# Reshaping a nanobody against a bacterial phosphatidylinositol kinase

The starting design is a 122-residue nanobody that sits across two patches of its target, a phosphatidylinositol kinase from the Terrabacteria group. The structures and outcomes described here all come from computation, not from experiment.

Target sequence: MATYVRGQMVTDDNAAELIAALTYGDLKVTGRLVDASNATLFGEISVGEEVFNCIYKPVTGERPLWDFPDGTLANREFAAYLISEELGISCVPPTVLRDGPFGYGMVQLWIDIDEAIDLAELYRRDLLELRKIALFDAVINNTDRKIGHLLPISEEEIYGCDHGVTFHVDDKLRTVLWQWESEPLTASEKESLTALSLSLSGEVGERLTSLITADEIHALKLRVSRLINEGIFPSPSPDWPAVPWPPF

Starting nanobody: QVQLQESGGGLVQPGGSLTLSCAASGYTSSIWSMGWFRQAPGKENEGVAAIVVKSGLTTYADSVKGRFTISRDNAKDTVYLRMNSLKPEDTAIYYCASSVKKYGYSRDYEYWGQGTQVTVSS

Backbone model:
């Protein structure tokens, strides 16, 4: 009897199992979500009798962007996942790169959100999970953190999604999450950034060489160093649109 | 798979009012948000107002706040843009657009109407 498993809570105990399932399981496309930017497909990953819902973004479905190299958005999604894990924030659902029915691409665990949560009220609140995402976005230089890219399971567990337009060498942070602008980083946040800085000179930096450009890795290292040295959250640029339009 | 039909454009004197309508048809259950964009001669396309169809959350361009109101009638799959206190700089082609639900909530406007002209002139 096949077990259908809708997206599930990710824990330290099951994360490696989920990554293995996403990587090696049998991927079947079950639907699509069409937008003007990229093809996004709904899928199922089967491992024995277990089934996991997923999102699949094939490289062949990517549309060119004027300020990013062609064919790199799936790699950037995976790079964002690596950074989220290295920071200890774990705000990106388990993500892998693999072959699938429409070619090589990004596969990410489906998160069942609590649709009763009012995102229009939630995103403005001073919640630890949103603060973590705001720090993560500053690190990866996210250019498109909309309200709709927040995936709340509860007020205490919120994921982010759609991290393809990230890691640009020029600072282009654009987000709805500015409630901590110019606030001091906590000691714990500085420790996490320091640990990331070290890993960027080691194993994580080596993994990134196949995902983003050398210049982008260098810019990432500088951005992390600046966050540590300044010790505060970024503030919006007066010369740059700091919030996506529409924000939702 | 979503079609958008605008109506309500026309010529109006400064200080006047118009209401634009955008009726959606096709696979409308996929719609996350609908919005109005405009393009004036010699200018780039700009967002004017948008609404999340399920929640009713709205946003406006600074240039139209307090003068324009976006609203919805989900039973008819229609959004409206009520434009009051119109100025000559509001003269533009107004386009309705919709974004579709993707992985929770959508982010890009994929479907566009044909546009309707609004001219504010004495």
């Amino acid at each position: 009897m096949a077990t259908y498993v809708r997206g599930q809570m990710v824990t330290d105990d099951n994360a490696a199992e989920l990554i293995a399932a996403l990587t090696y399981g049998d991927l079947k496309v079950t639907g699509r979500l069409v937008d003007a930017s990229n093809a996004t497909l709904f899928g199922e990953i089967s491992v024995g009798e277990e089934v996991f819902n997923c999102i699949y973004k094939p490289v062949t479905g990517e549309r060119p962007l004027w300020d990013f190299p062609d064919g790199t958005l799936a790699n950037r999604e995976f790079a964002a996942y690596l950074i989220s894990e290295e920071l200890g924030i774990s705000c990106v659902p388990p993500t892998v790169l693999r072959d699938g029915p429409f070619g090589y691409g990004m596969v990410q665990l489906w998160i069942d959100i609590d649709e009763a949560i009012d995102l229009a009220e939630l995103y403005r609140r001073d919640l630890l999970e949103l603060r973590k995402i705001a720090l993560f976005d500053a690190v990866i230089n996210n250019t498109d953190r909309k309200i709709g890219h927040l995936l709340p399971i509860s007020e205490e567990e919120i994921y982010g999604c759609d991290h393809g337009v990230t890691f640009h060498v020029d600072d282009k942070l654009r987000t709805v999450l500015w409630q901590w602008e110019s606030e001091p980083l906590t000691a714990s946040e500085k420790e996490s950034l320091t640990a990331l800085s070290l890993s960027l000179s080691g194993e994580v930096g080596e993994r990134l060489t196949s995902l983003i450009t050398a210049d982008e890795i260098h810019a990432l290292k500088l951005r992390v160093s600046r966050l540590i040295n300044e010790g505060i959250f970024p503030s919006p640029s007066p010369d740059w649109p700091a919030v996506p339009w529409p924000p939702f | 798979q979503v079609q958008l039909q605008e109506s309500g454009g026309g010529l109006v004197q400064p200080g006047g009012s118009l209401t634009l309508s955008c009726a959606a048809s096709g696979y409308t259950s996929s719609i996350w948000s609908m919005g109005w964009f405009r393009q004036a001669p010699g200018k780039e396309n700009e967002g004017v107002a948008a609404i999340v169809v399920k929640s009713g959350l709205t946003t406006y361009a600074d240039s139209v706040k307090g003068r324009f109101t976006i609203s919805r009638d989900n039973a008819k799959d229609t959004v409206y843009l009520r434009m009051n206190s119109l100025k000559p700089e509001d003269t533009a082609i107004y386009y309705c657009a919709s974004s579709v639900k993707k992985y929770g909530y959508s982010r890009d406007y994929e479907y566009w109407g044909q546009g309707t002209q609004v001219t504010v002139s004495s």

Residues are numbered sequentially along each chain, not by an antibody scheme. CDR1, CDR2 and framework residue F37 gather around the target's C-terminal tail, W245 to F248. CDR3 reaches the target's L33–D35 loop and a hydrophobic patch that includes I55, W110 and L151. Every replacement is in the nanobody, and each round is compared with the parent sequence, the highest-ranked design up to that point.

## Round 1: R107Q and D108R

In CDR3, R107 forms a salt bridge with target D162 and a backbone hydrogen bond to K146, but lies near the positive K57. D108 hydrogen-bonds to target S37, close to the negative D35.

The pair is predicted to be damaging, and the parent stays. The variant has no reliable placement on the target. Easing two possible charge repulsions may not make up for the polar contacts put at risk.

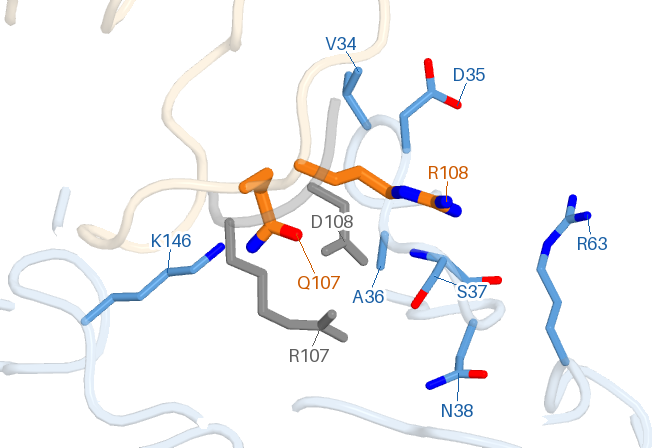
R107Q and D108R near target D35, S37 and K146, with old side chains in gray, new ones in orange and target residues in blue. These views use one predicted model apiece and draw its polar contacts as dashes; the discussion ignores those that don't recur across predictions.

## Round 2: R107W and E110N

R107, the partner of target D162, now changes along with CDR3's E110, which rests against target V34 and D35 and hydrogen-bonds to the D35 backbone.

This design ranks higher and becomes the parent. The nanobody repositions: W107 lies against target L33 and T40, Y105 reaches C161, and N110 only grazes V34. A broad aromatic ring plausibly suits that surface, though this round cannot separate the two replacements.

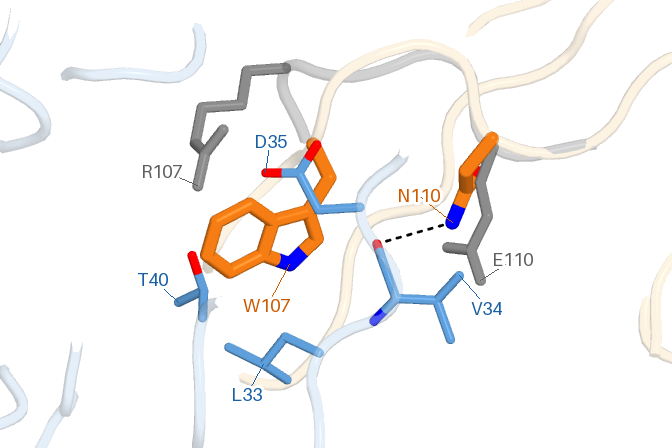
R107W and E110N beside target L33, V34, D35 and T40, with the old binder laid onto the new pose.

## Round 3: A50V, W107T and N110W

CDR2's A50 touches target P246 and F248. W107 covers target L33 and T40, while N110 skims V34.

By the score the variant is far inferior, with no dependable binding mode, and it is dropped. Valine may crowd the tail, or threonine may leave L33 uncovered, but no single replacement can be blamed.

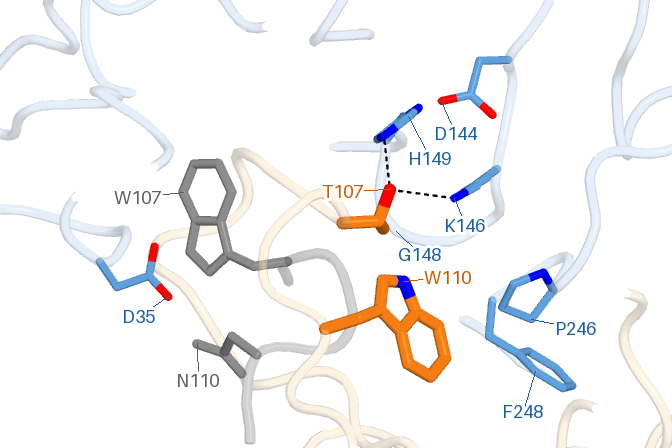
W107T and N110W, with target D35, K146, P246 and F248 among the residues drawn.

## Round 4: W32Y and N110I

W32 in CDR1 contacts target L119 and F248 and hydrogen-bonds to the F248 backbone. N110 has only its light touch on target V34.

Together the replacements are predicted to diminish binding sharply, so the parent remains. No trustworthy complex emerges. Tyrosine places its hydrogen-bond donor differently from tryptophan and might miss the tail, although N110I could also be responsible.

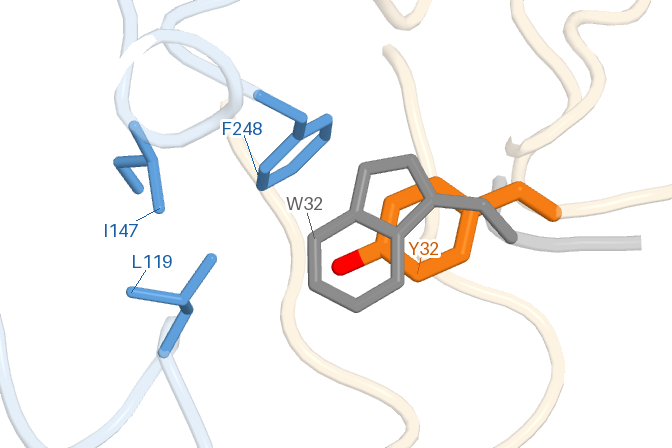
W32Y next to target L119, I147 and F248.

## Round 5: L57V, T59F and K102R

In CDR2, L57 meets target A120 and F248, and T59 runs along the tail from W245 to F248. CDR3's K102 leans on target L33.

The trio ranks far lower and is set aside. Its position on the target is uncertain. Phenylalanine may be too bulky for the close fit at 59, but the other replacements cloud that reading.

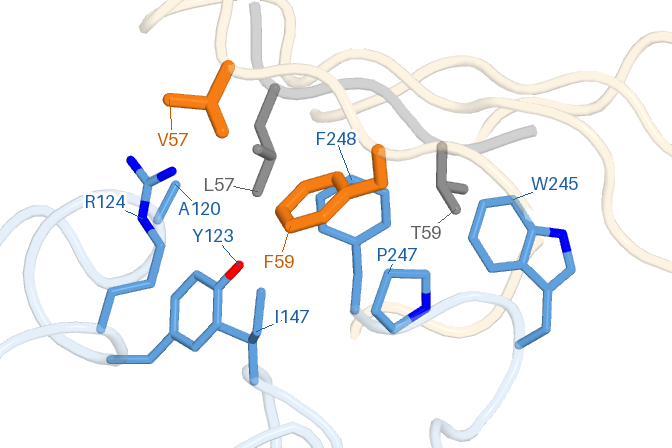
T59F and L57V near target A120, W245, P247 and F248.

## Round 6: Y109I and N110Y

CDR3's Y109 rests on target P246, and its neighbor N110 brushes V34.

The predicted damage is large, and neither replacement is kept. The model cannot place this variant with confidence. Aromatic rings stack well on proline, so losing the ring at 109 is one possible cause.

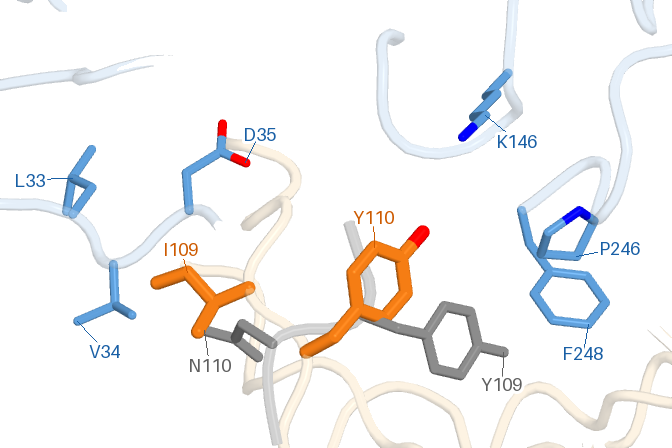
Y109I and N110Y laid onto the earlier design's pose, near target V34, D35 and P246.

## Round 7: L57V

This time L57, which spans the target's helical A120 and terminal F248, is replaced alone.

The design ranks far below the parent and is discarded, again without a reliable complex. Valine is shorter and branches nearer the backbone, so it probably cannot bridge the same gap. This replacement could be enough to explain round 5.

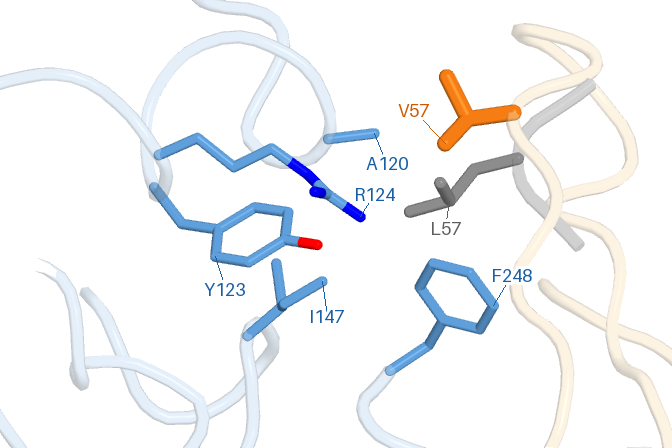
L57V beside target A120, I147 and F248.

## Round 8: S33D

S33 is a small CDR1 residue lying against target F248.

Aspartate here is predicted to be severely damaging, and serine stays. With no credible pose to inspect, the likely explanation is general chemistry: a negative charge is costly to bury against a phenyl ring, particularly near the chain's terminal carboxylate.

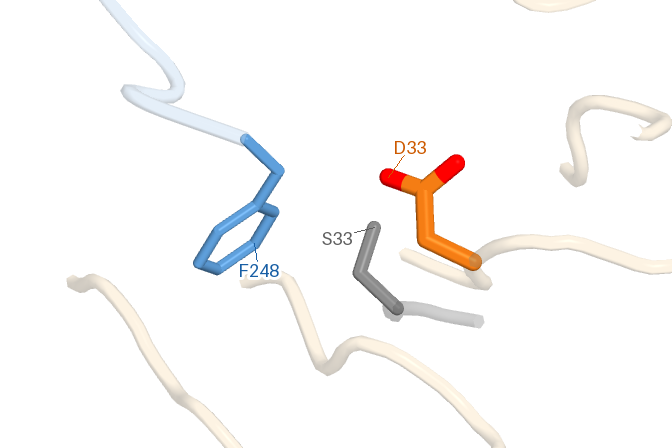
S33D next to target F248.

## Round 9: N110E

N110 makes only glancing contact with target V34. The replacement restores the starting glutamate.

It is predicted to boost binding greatly, giving a new parent. E110 settles against V34 and forms a salt bridge with target R63. K102 gains a salt bridge to target D35 and a hydrogen bond to the R32 backbone, while W32 loses its packing against F248. Glutamate's reach and charge probably help seat CDR3.

This parent differs from the start only by R107W, so tryptophan deserves the credit for round 2.

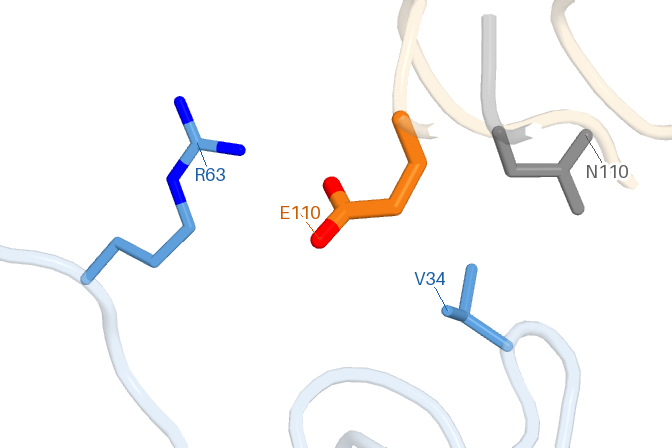
N110E with target V34 and R63.

## Round 10: S55M and Y109F

CDR2's S55 sits at the fringe of the interface, just reaching target D118 and A120. Y109 lies on target P246.

The result is far inferior by the score, and the parent is unchanged. The variant finds no convincing placement, leaving no contacts to explain the drop.

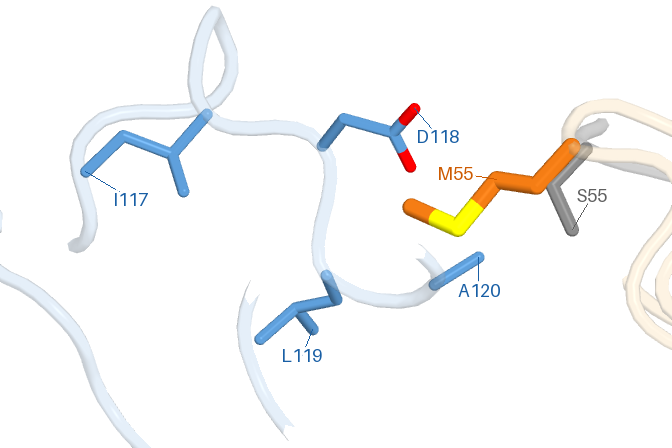
S55M near target I117, D118, L119 and A120.

## Round 11: V52A, S55M and Y109F

The same two replacements return, joined by one at V52, a CDR2 residue touching target F248.

This combination is predicted to be advantageous, and all three carry forward. M55 extends across target L119, A120, I147 and F248. A52 retains contact with F248, F109 stays on P246, and A50 gains contact with that proline.

Only V52A separates this design from round 10. The smaller alanine may make room for methionine beside F248, although the value of each replacement alone is unknown.

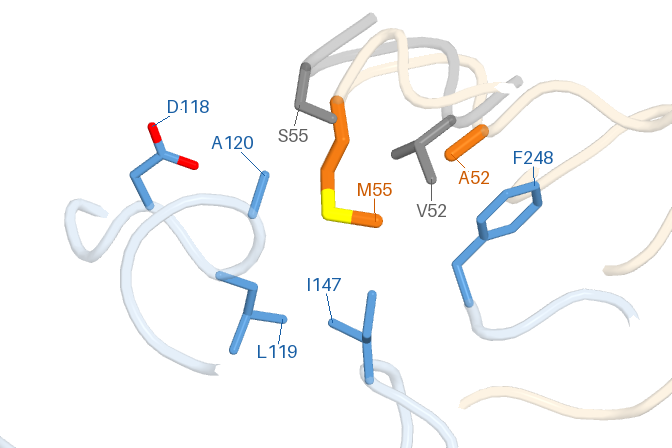
S55M and V52A among target L119, A120, I147 and F248.

## Round 12: K102M and W107L

K102 now hydrogen-bonds to the backbone of target R32 and L33, lies against L33 and F42, and pairs with D35. W107 touches target L33, V34, A39 and R63.

The pair is predicted to be tolerated, ranking about level, and the parent is retained. M102 keeps the L33 and F42 contacts, and L107 keeps only L33. Y105 picks up target K57 but loses F42, L151 and its hydrogen bond to I111. These losses make the even outcome hard to explain, though hydrophobic cover of L33 may matter most.

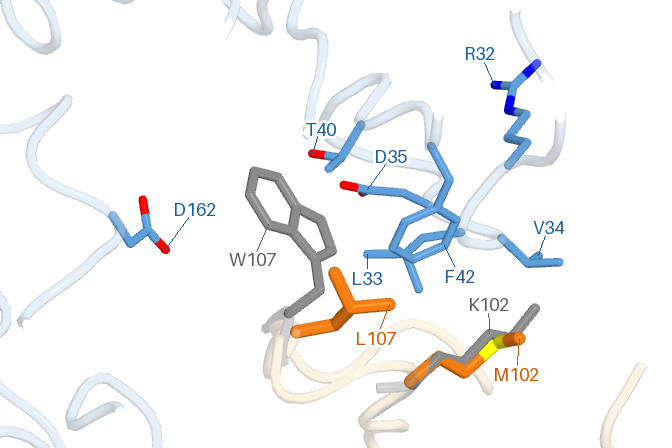
K102M and W107L near target L33, V34, D35 and F42.

## Round 13: Y105L and D108F

CDR3's Y105 nestles among target F42, I55, W110, L151 and C161, hydrogen-bonding to the I111 backbone. D108 forms a salt bridge with target K146, near the negative D144.

The variant ranks far lower and is not kept. The nanobody moves, leaving L105 against target T40 and F108 against N38. V100 loses target L33, and K102 loses its backbone partners, although W107 gains K146. Removing both a pocket-filling ring and a charge pair probably unseats CDR3.

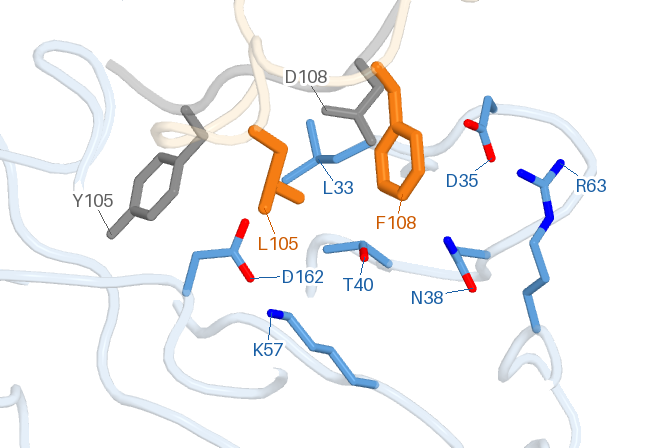
Y105L and D108F near target N38 and T40, with the old binder laid onto the new pose.

## Round 14: A50S and K102R

A50 sits against target W245, P246 and F248. K102 holds target R32, L33, D35 and F42.

A large loss of binding is predicted, so the parent stands. S50 keeps the same neighbors, while R102 retains the R32 hydrogen bond and L33 packing but loses the rest. W32 gains target G148, and Y105 loses its bond to I111. Round 12 tolerated similar polar losses, so a hydroxyl in the nonpolar site at 50, or arginine's poorer fit against F42, seems a likelier cause.

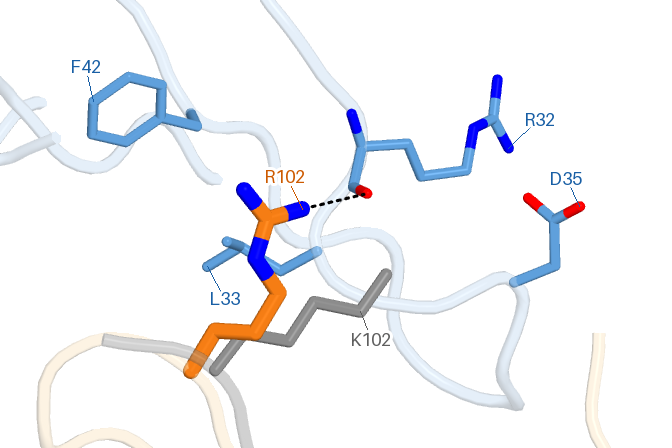
K102R beside target R32, L33, D35 and F42.

## Round 15: Y105K and W107E

Y105 fills the hydrophobic pocket around target F42 and W110, and W107 covers the L33 loop.

The design is inferior by the score and goes no further. In a rearranged complex, K105 makes only a backbone hydrogen bond to target D162, and E107 has no lasting partner. V100 and K102 loosen their hold on the L33 loop. Charged side chains appear poorly suited to these largely nonpolar sites.

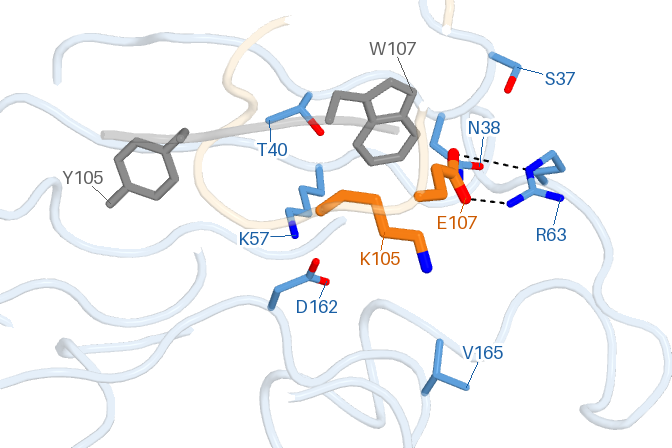
Y105K and W107E near target T40, K57 and D162, with the old binder laid onto the new pose.

## Round 16: T59R and D108E

T59 lines the target's tail from W245 to F248, and D108 pairs with target K146.

These replacements are predicted to be strongly damaging, and the parent stays. No reliable complex is obtained. Arginine may crowd the tail, and the longer glutamate may disturb the salt bridge, but their effects are not separated.

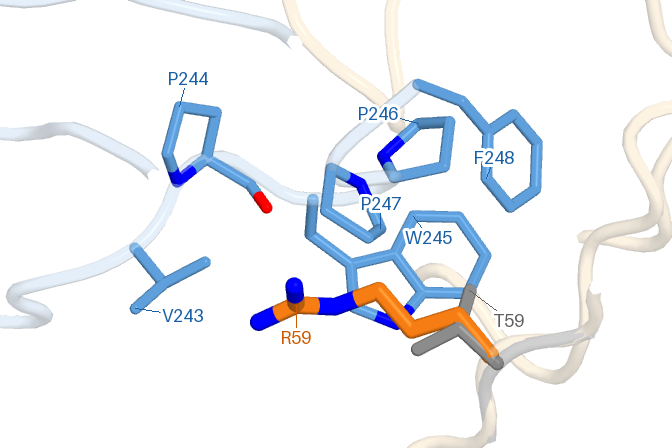
T59R laid onto the earlier design's pose, alongside target V243 through F248.

## What this target wants

The overall best is the round 11 design, carrying V52A, S55M, R107W and Y109F. It ranks far above the start, with a confidently predicted interface.

Final nanobody: QVQLQESGGGLVQPGGSLTLSCAASGYTSSIWSMGWFRQAPGKENEGVAAIAVKMGLTTYADSVKGRFTISRDNAKDTVYLRMNSLKPEDTAIYYCASSVKKYGYSWDFEYWGQGTQVTVSS

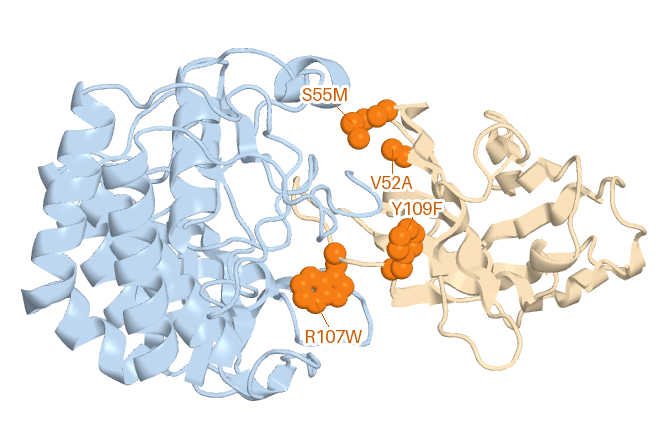
The final complex, with the target in pale blue, the nanobody in pale orange and side chains that differ from the start as orange spheres.

The predictions favor a close, mostly nonpolar cradle for the target's W245–F248 tail. Small residues at nanobody positions 33, 50, 52 and 59 line it, with W32, F37, L57 and an aromatic ring at 109 completing the fit. Methionine at 55 extends it toward target L119 and A120, but is favored only alongside alanine at 52.

In CDR3, they favor tyrosine at 105 for the pocket around target F42 and W110, and a hydrophobic side chain at 107 over L33. Glutamate at 110 is strongly preferred to asparagine, although the final model shows only its V34 contact. D108 pairs with target K146 and K102 with D35, though methionine at 102 is tolerated together with leucine at 107.

The clearest things to avoid are aspartate at 33 and valine at 57. Designs with bulk at 59, or without the ring at 105 or 109, also rank lower, but that evidence comes from combined replacements.